This site asks a binder to solve two problems at once. The target, a nitrate reductase from Alsobacter (possibly one domain of it), offers a greasy strand surface that rewards apolar side chains. Around it lie lysines, arginines and acids that punish a misplaced charge, and strand backbone that is open to hydrogen bonding. The binder is a nanobody, numbered here sequentially along the chain. Structures and outcomes alike are computed, not measured; they are likely, but nobody has verified them.

Target sequence: MLDRFRAPRPDPEDVARVKAWAAGALGLGEDDQITVNEIACTDPACPGLETVILVMRAGEKTRAVKIAGSLVALTRPLVEKAVQEQCS

Starting nanobody sequence: DVQLVESGGGLVNPGGSLRLSCAASGRTISNYLMGWFRQAPGKEREFVVAILPDGFTYDAVSLEGRFTISRDNAKNTVYLQINSLRPEDTAVYYCASVRLSRLSGIIDDDSFDYWGQGTLVTVSS

Predicted complex (target, then binder):
């Protein structure tokens, strides 16, 4: 029997927490958008999952920020550092 | 490795609606950022709308939400629904894709690895 379960989507609370940390560190306003995706890592040194954050500032091109690790493993300092360094 | 084929373009009246299709082959699109771009005569190619693997979508703000992207994973296809068509929407529409793992920094049209040949939408004036 084919299992209809797919890999679970990330916990909405984990997604919301990472969005809040990133948005706060970048000073994003209400016209800006941010998304968080957990994906399989292609880098041999990666632990199997990575997080990709897309930052969409109004009037600017979208930027991608990559952080090694799953959403549950991310910390506030790690997220803040990554977005500030990669969105400079 | 990924081939994209757009279809559904044509001549439409102002105020009408049109649905474009982008069939992907070679690989499933489950880990790809899929997007639509357009190029009007004499203008640079511009971003229209994109969809992430988790289903989140975002669009160019100037298009006032008239452009909606969706995905059918069973058919490995993305769609562009264009509503309230205006003459300035006349353009060649391109489907484009890039694996999320390939993204870094600023995302623009040269960030996308795979492109279709485009489908022409003409809105009568």
């Amino acid at each position: 029997m084919l299992d209809r379960f797919r890999a679970p989507r990330p916990d909405p609370e984990d997604v919301a927490r990472v969005k809040a940390w990133a948005a706060g560190a970048l000073g994003l306003g209400e016209d800006d958008q941010i998304t968080v995706n957990e994906i399989a890592c292609t880098d041999p040194a990666c632990p199997g999952l990575e997080t990709v954050i897309l930052v969409m500032r109004a009037g600017e091109k979208t930027r991608a920020v990559k952080i090694a690790g799953s959403l549950v493993a991310l910390t506030r300092p790690l997220v803040e550092k990554a977005v500030q360094e990669q969105c400079s | 490795d990924v081939q994209l084929v757009e279809s559904g373009g044509g001549l439409v009246n102002p105020g009408g609606s049109l649905r474009l299709s982008c069939a992907a082959s070679g690989r499933t699109i489950s880990n790809y950022l899929m997007g639509w771009f357009r190029q009007a005569p004499g203008k640079e190619r511009e971003f229209v709308v994109a969809i992430l693997p988790d289903g989140f979508t975002y669009d160019a703000v100037s298009l006032e939400g008239r452009f909606t992207i969706s995905r059918d994973n069973a058919k490995n296809t993305v769609y562009l629904q264009i509503n309230s068509l205006r003459p300035e929407d006349t353009a060649v529409y391109y489907c484009a894709s890039v694996r999320l793992s390939r993204l870094s920094g600023i995302i623009d049209d040269d960030s996308f690895d795979y492109w279709g040949q485009g489908t022409l939408v003409t809105v009568s004036s």

In the starting model, the binder's second loop (CDR2) lays Leu52, Phe56 and Tyr58 over target Leu54, Thr35, Met56 and Thr62. Its long third loop (CDR3) places Leu100 on target Asn37 and Ile39. Further along, binder Gly105 and Ile107 pair through their backbones with target Ala64 and Thr62, and Asp108 forms a salt bridge with target Lys61.

## Variant 1: p.Asp54Glu + p.Leu103Pro

The variant p.Asp54Glu + p.Leu103Pro ranks lower than the starting design, which stays the best design so far. Before the change, binder Asp54 in CDR2 only grazes target Asn37, and Leu103 in CDR3 lightly touches target Leu54, Ala64 and Lys66. Neither new side chain gets a reliable placement. Proline stiffens a loop backbone, which may contribute, but the two effects cannot be separated.

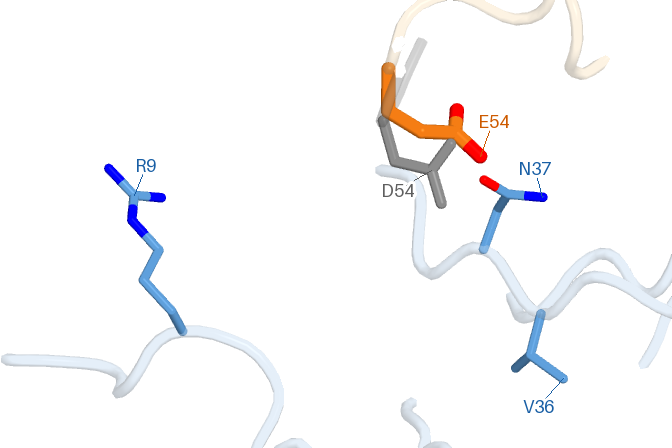
Close-up of p.Asp54Glu near target Arg9, Val36 and Asn37, with the old side chain in gray, the new one in orange and the target's residues in blue. Each close-up shows one of several predicted models, with close polar atoms joined by dashes; the text goes by what most predictions agree on, which may be fewer bonds.

## Variant 2: p.Phe56Val + p.Ser101Lys

With p.Phe56Val + p.Ser101Lys, binding is predicted to weaken, and the starting design is kept. Binder Phe56 covers target Thr35 and Met56, while the backbone of Ser101 hydrogen-bonds to target Lys66. The model does not settle where Val56 or Lys101 goes. A likely problem is the new positive charge arriving near target Lys66, though the smaller Val56 could also matter.

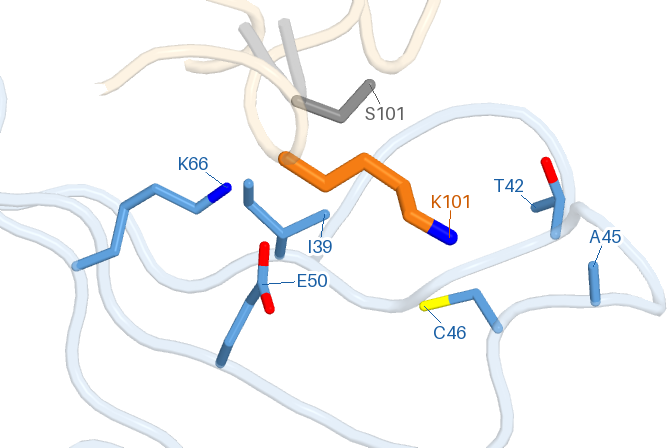
Close-up of p.Ser101Lys with target Ile39, Thr42, Ala45, Cys46, Glu50 and Lys66.

## Variant 3: p.Leu100Tyr + p.Leu103Tyr

The pair p.Leu100Tyr + p.Leu103Tyr is predicted to bind far more weakly, so it is not carried forward. Binder Leu100 sits against target Asn37 and Ile39; Leu103 makes only slight contact with target Leu54, Ala64 and Lys66. Both tyrosines lack a dependable modelled position. Each adds a polar hydroxyl where a purely apolar side chain had been, a possible cost, but the contacts do not show which tyrosine does the harm.

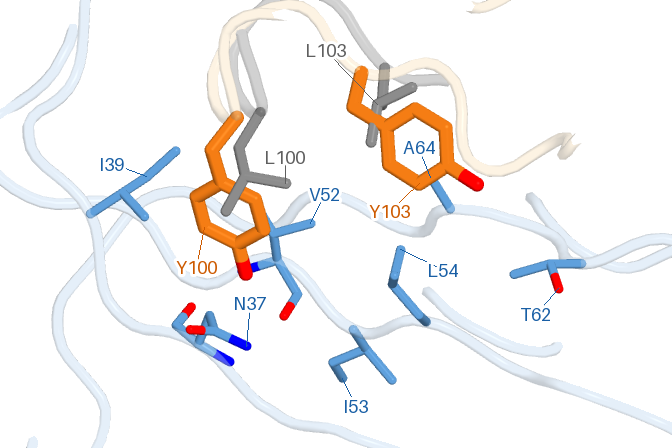
Close-up of p.Leu100Tyr + p.Leu103Tyr, laid onto the earlier design's pose, with target Asn37, Ile39, Val52, Ile53, Leu54, Thr62 and Ala64.

## Variant 4: p.Asp54Glu + p.Leu100Arg

Far lower in rank comes p.Asp54Glu + p.Leu100Arg, and the starting design again remains the reference. Glu54 replaces an aspartate that barely reaches target Asn37. Arg100 replaces the leucine resting on target Asn37 and Ile39, and neither replacement is placed with confidence. Putting a charge where leucine met apolar Ile39 is the more obvious liability, but this remains an inference from a double change.

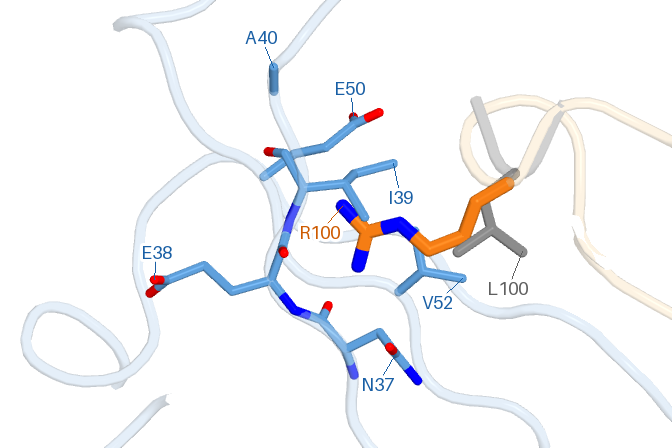
Close-up of p.Leu100Arg, laid onto the earlier design's pose, with target Asn37, Glu38, Ile39, Ala40, Glu50 and Val52.

## Variant 5: p.Tyr58Phe + p.Gly105Thr

The variant p.Tyr58Phe + p.Gly105Thr is predicted to bind more tightly and becomes the best design so far. In CDR2, Tyr58 touches target Met56 and Thr62; Phe58 keeps Thr62 but exchanges Met56 for Leu54. In CDR3, Thr105 retains the backbone pairing with target Ala64 and adds side-chain contact with target Arg63 and Gln86, which glycine could not offer. Elsewhere, binder Asn31 gains contact with target Cys41, and Leu52 and Pro53 with target Ile39. The extra contact surface plausibly helps, but the credit cannot be divided.

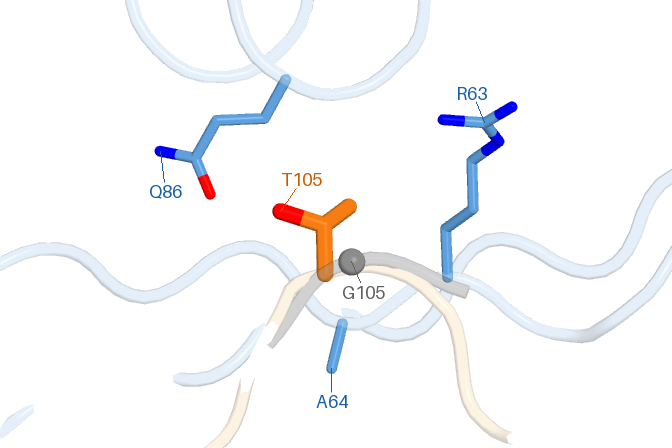
Close-up of p.Gly105Thr with target Arg63, Ala64 and Gln86.

## Variant 6: p.Arg99His + p.Arg102Glu

Measured against that new reference, p.Arg99His + p.Arg102Glu ranks lower and is dropped. Binder Arg99, in CDR3, holds a salt bridge with target Asp43, while Arg102 scarcely meets target Lys66. The new side chains have no trustworthy placement. Histidine carries a positive charge less reliably than arginine, so a weakened attraction to Asp43 is a reasonable suspicion, not an isolated effect.

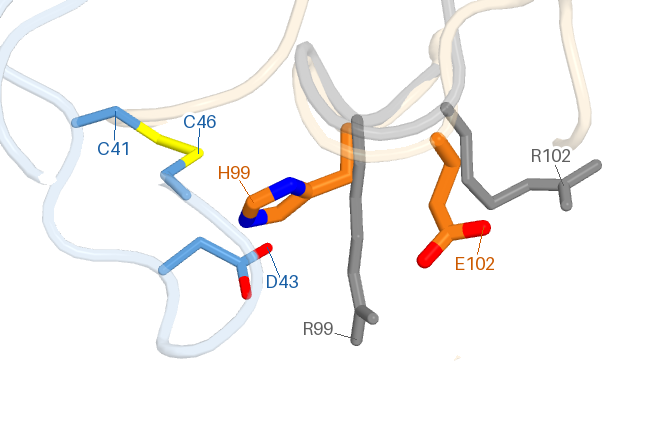
Close-up of p.Arg99His + p.Arg102Glu, laid onto the earlier design's pose, with target Cys41, Asp43 and Cys46.

## Variant 7: p.Phe58His

The single substitution p.Phe58His is predicted to weaken binding greatly; the best design so far is unchanged. Binder Phe58 lies against target Leu54 and Thr62, and the model gives His58 no clear position there. Since nothing else changes, the loss belongs to this position. Histidine is aromatic but more polar than phenylalanine, which probably suits contact with Leu54 poorly.

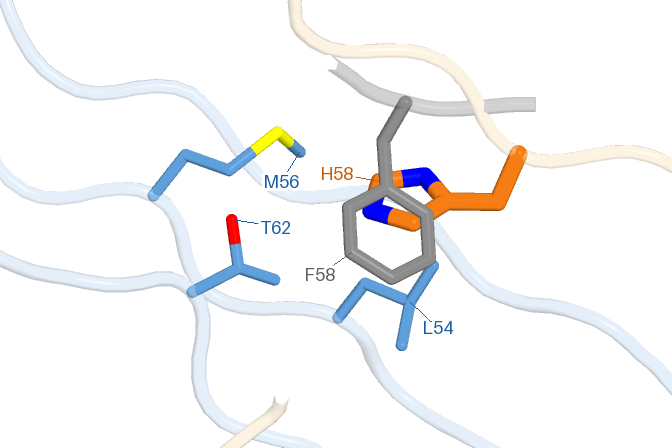
Close-up of p.Phe58His with target Leu54, Met56 and Thr62.

## Variant 8: p.Pro53Arg

Replacing one CDR2 proline, p.Pro53Arg ranks far lower and is not kept. Binder Pro53 rests on target Ile39, a small apolar contact. Arg53 is not confidently placed, so its new neighbors are unknown. The likely difficulty is a long, charged side chain taking over from a compact apolar one beside isoleucine.

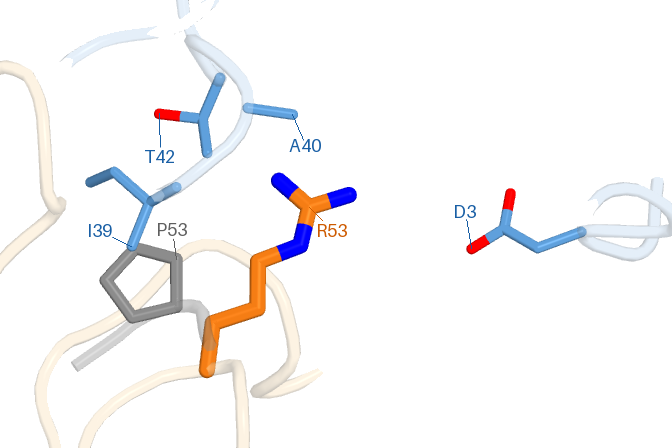
Close-up of p.Pro53Arg with target Asp3, Ile39, Ala40 and Thr42.

## Variant 9: p.Leu103Phe + p.Ile106Val

A large predicted loss of binding follows p.Leu103Phe + p.Ile106Val, and the previous best carries on. At this stage the backbone of binder Leu103 hydrogen-bonds to target Lys66, and Ile106 lies along target Lys61 and Arg63. Neither Phe103 nor Val106 is modelled reliably. Both new side chains are still apolar, so polarity does not explain the size of the drop, and the contacts offer no clear reason.

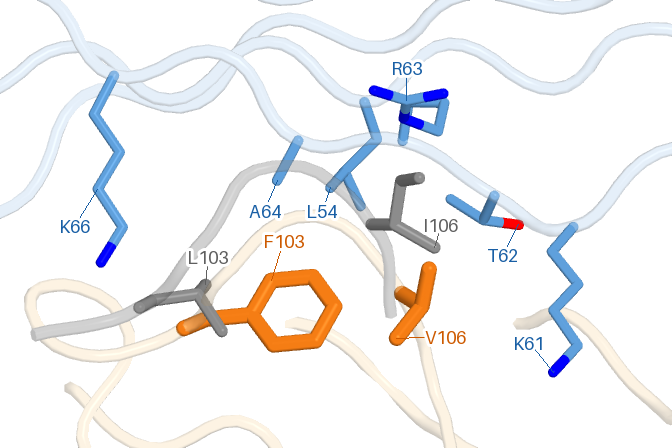
Close-up of p.Leu103Phe + p.Ile106Val with target Leu54, Lys61, Thr62, Arg63, Ala64 and Lys66.

## Variant 10: p.Leu100Trp + p.Thr105His

The variant p.Leu100Trp + p.Thr105His ranks higher and becomes the best design so far. Leu100 covers target Ile39 and Val52; Trp100 keeps both, adds Cys41 and Lys66, and hydrogen-bonds to target Glu50. The backbone bond from position 100 to Lys66 survives. His105 also keeps its backbone pairing with target Ala64, while its side chain bonds to Ala64's backbone and to Gln86, giving up contact with Arg63. Binder Ser101 loses its backbone bond to Lys66. Tryptophan's large aromatic surface, with a polar group for Glu50, plausibly helps, but His105 may share the credit.

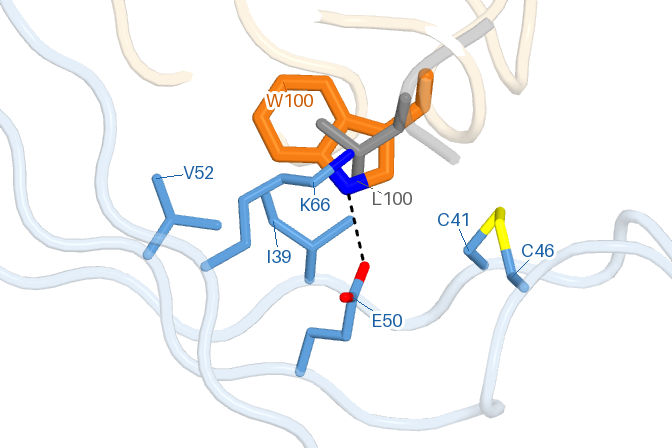
Close-up of p.Leu100Trp with target Ile39, Cys41, Cys46, Glu50, Val52 and Lys66.

## Variant 11: p.Ile107Pro

On its own, p.Ile107Pro is predicted to bind far more weakly, leaving the best design so far in place. Binder Ile107 does two jobs at target Thr62: its backbone pairs with that residue's backbone, and its side chain covers it. Pro107 has no confident placement. Proline is generally a poor partner in backbone hydrogen bonding, which probably accounts for much of the damage.

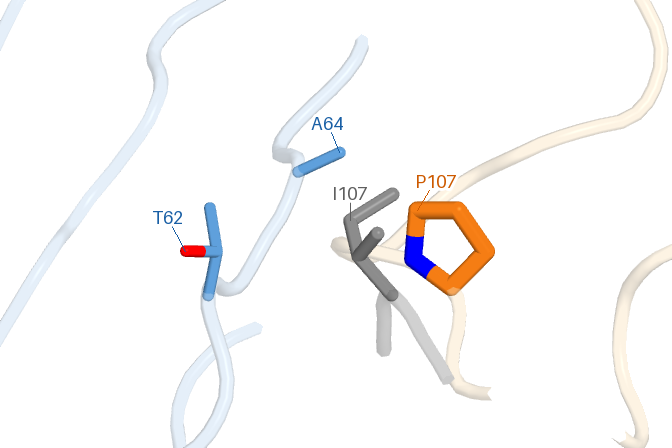
Close-up of p.Ile107Pro, laid onto the earlier design's pose, with target Thr62 and Ala64.

## Variant 12: p.Phe56Tyr + p.Phe58Lys

Two CDR2 aromatics change in p.Phe56Tyr + p.Phe58Lys, which ranks far lower and is set aside. Binder Phe56 contacts target Thr35, Asn37 and Leu54; Phe58 contacts Leu54 and Thr62. The model cannot place either replacement firmly. A charged lysine facing Leu54 is the likelier culprit, in keeping with the loss seen for His58, but Tyr56 is not cleared.

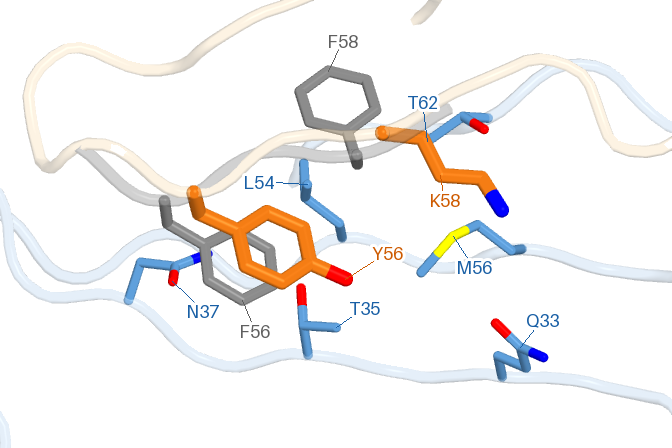
Close-up of p.Phe56Tyr + p.Phe58Lys with target Gln33, Thr35, Asn37, Leu54, Met56 and Thr62.

## Variant 13: p.Leu52Asn + p.Ser101Trp

The combination p.Leu52Asn + p.Ser101Trp is predicted to weaken binding severely, and the best design so far stands. Binder Leu52 lies on target Asn37 and Ile39, and Ser101 on target Ala45. Positions for Asn52 and Trp101 remain unresolved. Polar asparagine is a poor substitute for leucine against Ile39, while tryptophan is much bulkier than serine; either could be responsible.

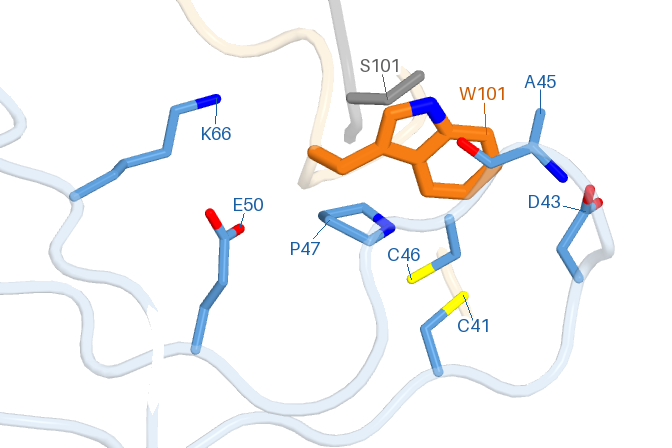
Close-up of p.Ser101Trp with target Cys41, Asp43, Ala45, Cys46, Pro47, Glu50 and Lys66.

## Variant 14: p.Ser101Asn

Almost nothing changes in rank with p.Ser101Asn, so the earlier design is retained. Asn101 keeps serine's contact with target Ala45 and reaches Cys46 as well. Against that, binder Arg99 loses contact with target Asp43, and the side chain of His105 loses its bond to Ala64's backbone. These small gains and losses may roughly cancel.

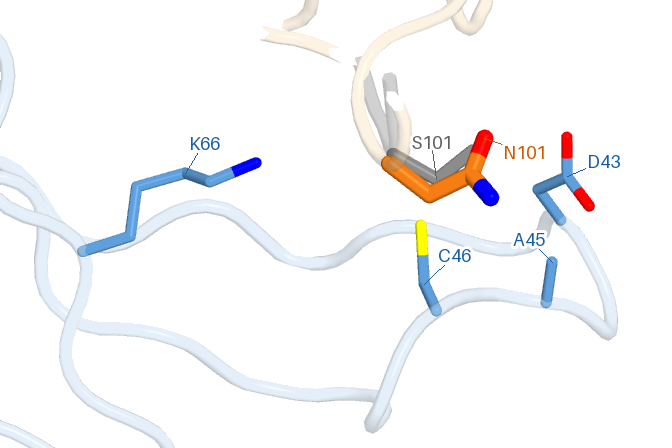
Close-up of p.Ser101Asn with target Asp43, Ala45, Cys46 and Lys66.

## Variant 15: p.Phe56Leu

The substitution p.Phe56Leu also leaves predicted binding about level, and it is not carried forward. Phe56 spans target Thr35, Asn37 and Leu54, whereas Leu56 keeps only Asn37. Binder Leu52 shifts its contact from Asn37 to Leu54, and His105 loses its side-chain bond to Ala64's backbone. Leu52 may partly compensate for the smaller side chain by covering Leu54.

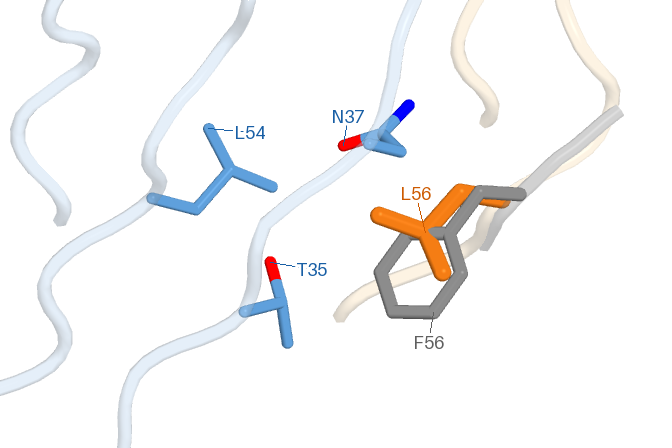
Close-up of p.Phe56Leu with target Thr35, Asn37 and Leu54.

## Variant 16: p.Asp54Asn

Here p.Asp54Asn is predicted to strengthen binding, and it becomes the best design so far. Binder Asp54 already hydrogen-bonds to target Asn37 and touches Ile39. Asn54 keeps both contacts and adds a side-chain bond to the backbone of target Glu38, although binder Arg99 loses contact with Asp43. Because the change is made alone, the gain belongs to it. Removing a negative charge beside acidic Glu38 probably helps.

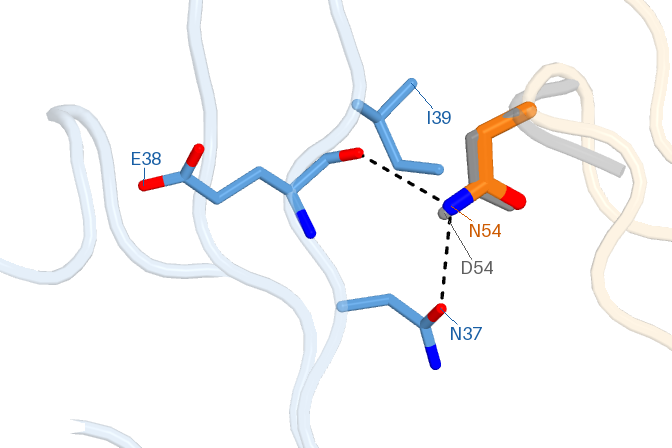
Close-up of p.Asp54Asn with target Asn37, Glu38 and Ile39.

## Variant 17: p.Ile106Phe + p.Ile107Arg

The pair p.Ile106Phe + p.Ile107Arg ranks far lower, so the Asn54 design is retained. Ile106 covers target Lys61 and Arg63, and Ile107 pairs with and covers Thr62. In the variant the whole pose shifts: Phe106 moves onto Thr62 and Ala64, and its backbone pairs with Ala64. Arg107 bonds to Gln86 and to the backbone of Glu85, but sits close to target Arg63. Binder Leu103 and Ser104 gain backbone bonds to Lys66, while Asn31 loses its contacts with Cys41 and Thr42. Repulsion between the two arginines is a plausible part of the cost.

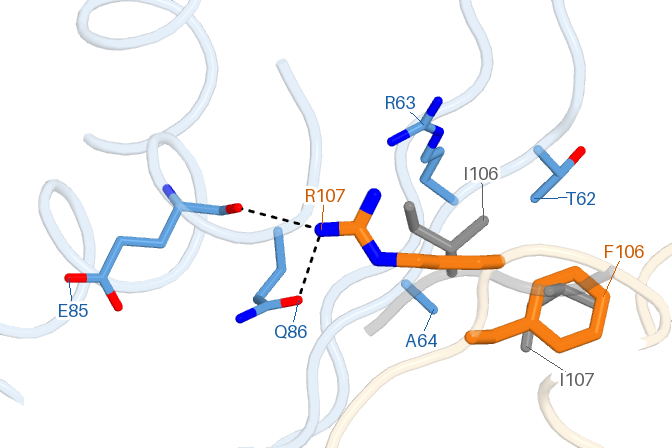
Close-up of p.Ile106Phe + p.Ile107Arg, with the old binder laid onto the new pose, and target Thr62, Arg63, Ala64, Glu85 and Gln86.

## What this target wants from a binder

The best design overall is the one from variant 16. It differs from the start by p.Asp54Asn + p.Tyr58Phe + p.Leu100Trp + p.Gly105His, and is predicted to bind far more tightly than the start.

Final nanobody sequence: DVQLVESGGGLVNPGGSLRLSCAASGRTISNYLMGWFRQAPGKEREFVVAILPNGFTFDAVSLEGRFTISRDNAKNTVYLQINSLRPEDTAVYYCASVRWSRLSHIIDDDSFDYWGQGTLVTVSS

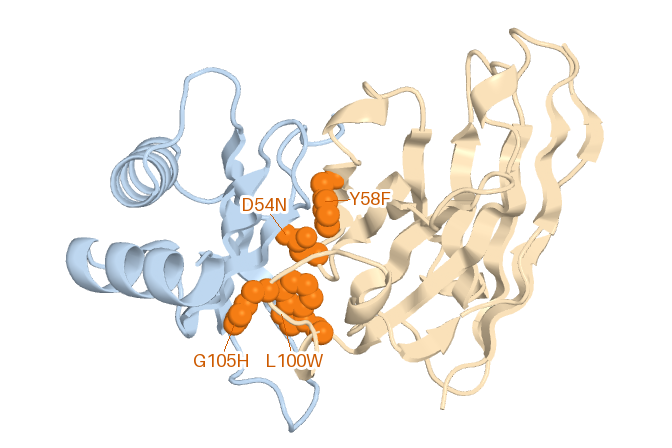
The whole final complex, with the target in pale blue, the binder in pale orange and the side chains that differ from the start as orange spheres.

The predictions favor an apolar CDR2 face. Position 58 wants phenylalanine against target Leu54 and Thr62; histidine fails there alone. Position 53 favors compact proline over arginine beside Ile39. Position 56 accepts phenylalanine or leucine about equally, and leucine at 52 looks worth keeping, though its only test was paired. At 54, neutral asparagine is favored over aspartate, bonding to Asn37 and the backbone of Glu38.

In CDR3, tryptophan at 100 and histidine at 105 are favored as a pair, spanning Ile39, Val52, Glu50, Ala64 and Gln86. Position 107 should keep isoleucine, whose backbone pairs with Thr62; proline there is costly. Isoleucine at 106 and leucine at 103 are best left alone, although every test of them was a double change. Position 101 tolerates serine or asparagine. Arg99, near Asp43, and Asp108, bridging Lys61, have charges that match their surroundings.

What to avoid, on these predictions, is charge on the apolar patch around Ile39 and Leu54, and added positive charge near Arg63 or Lys66.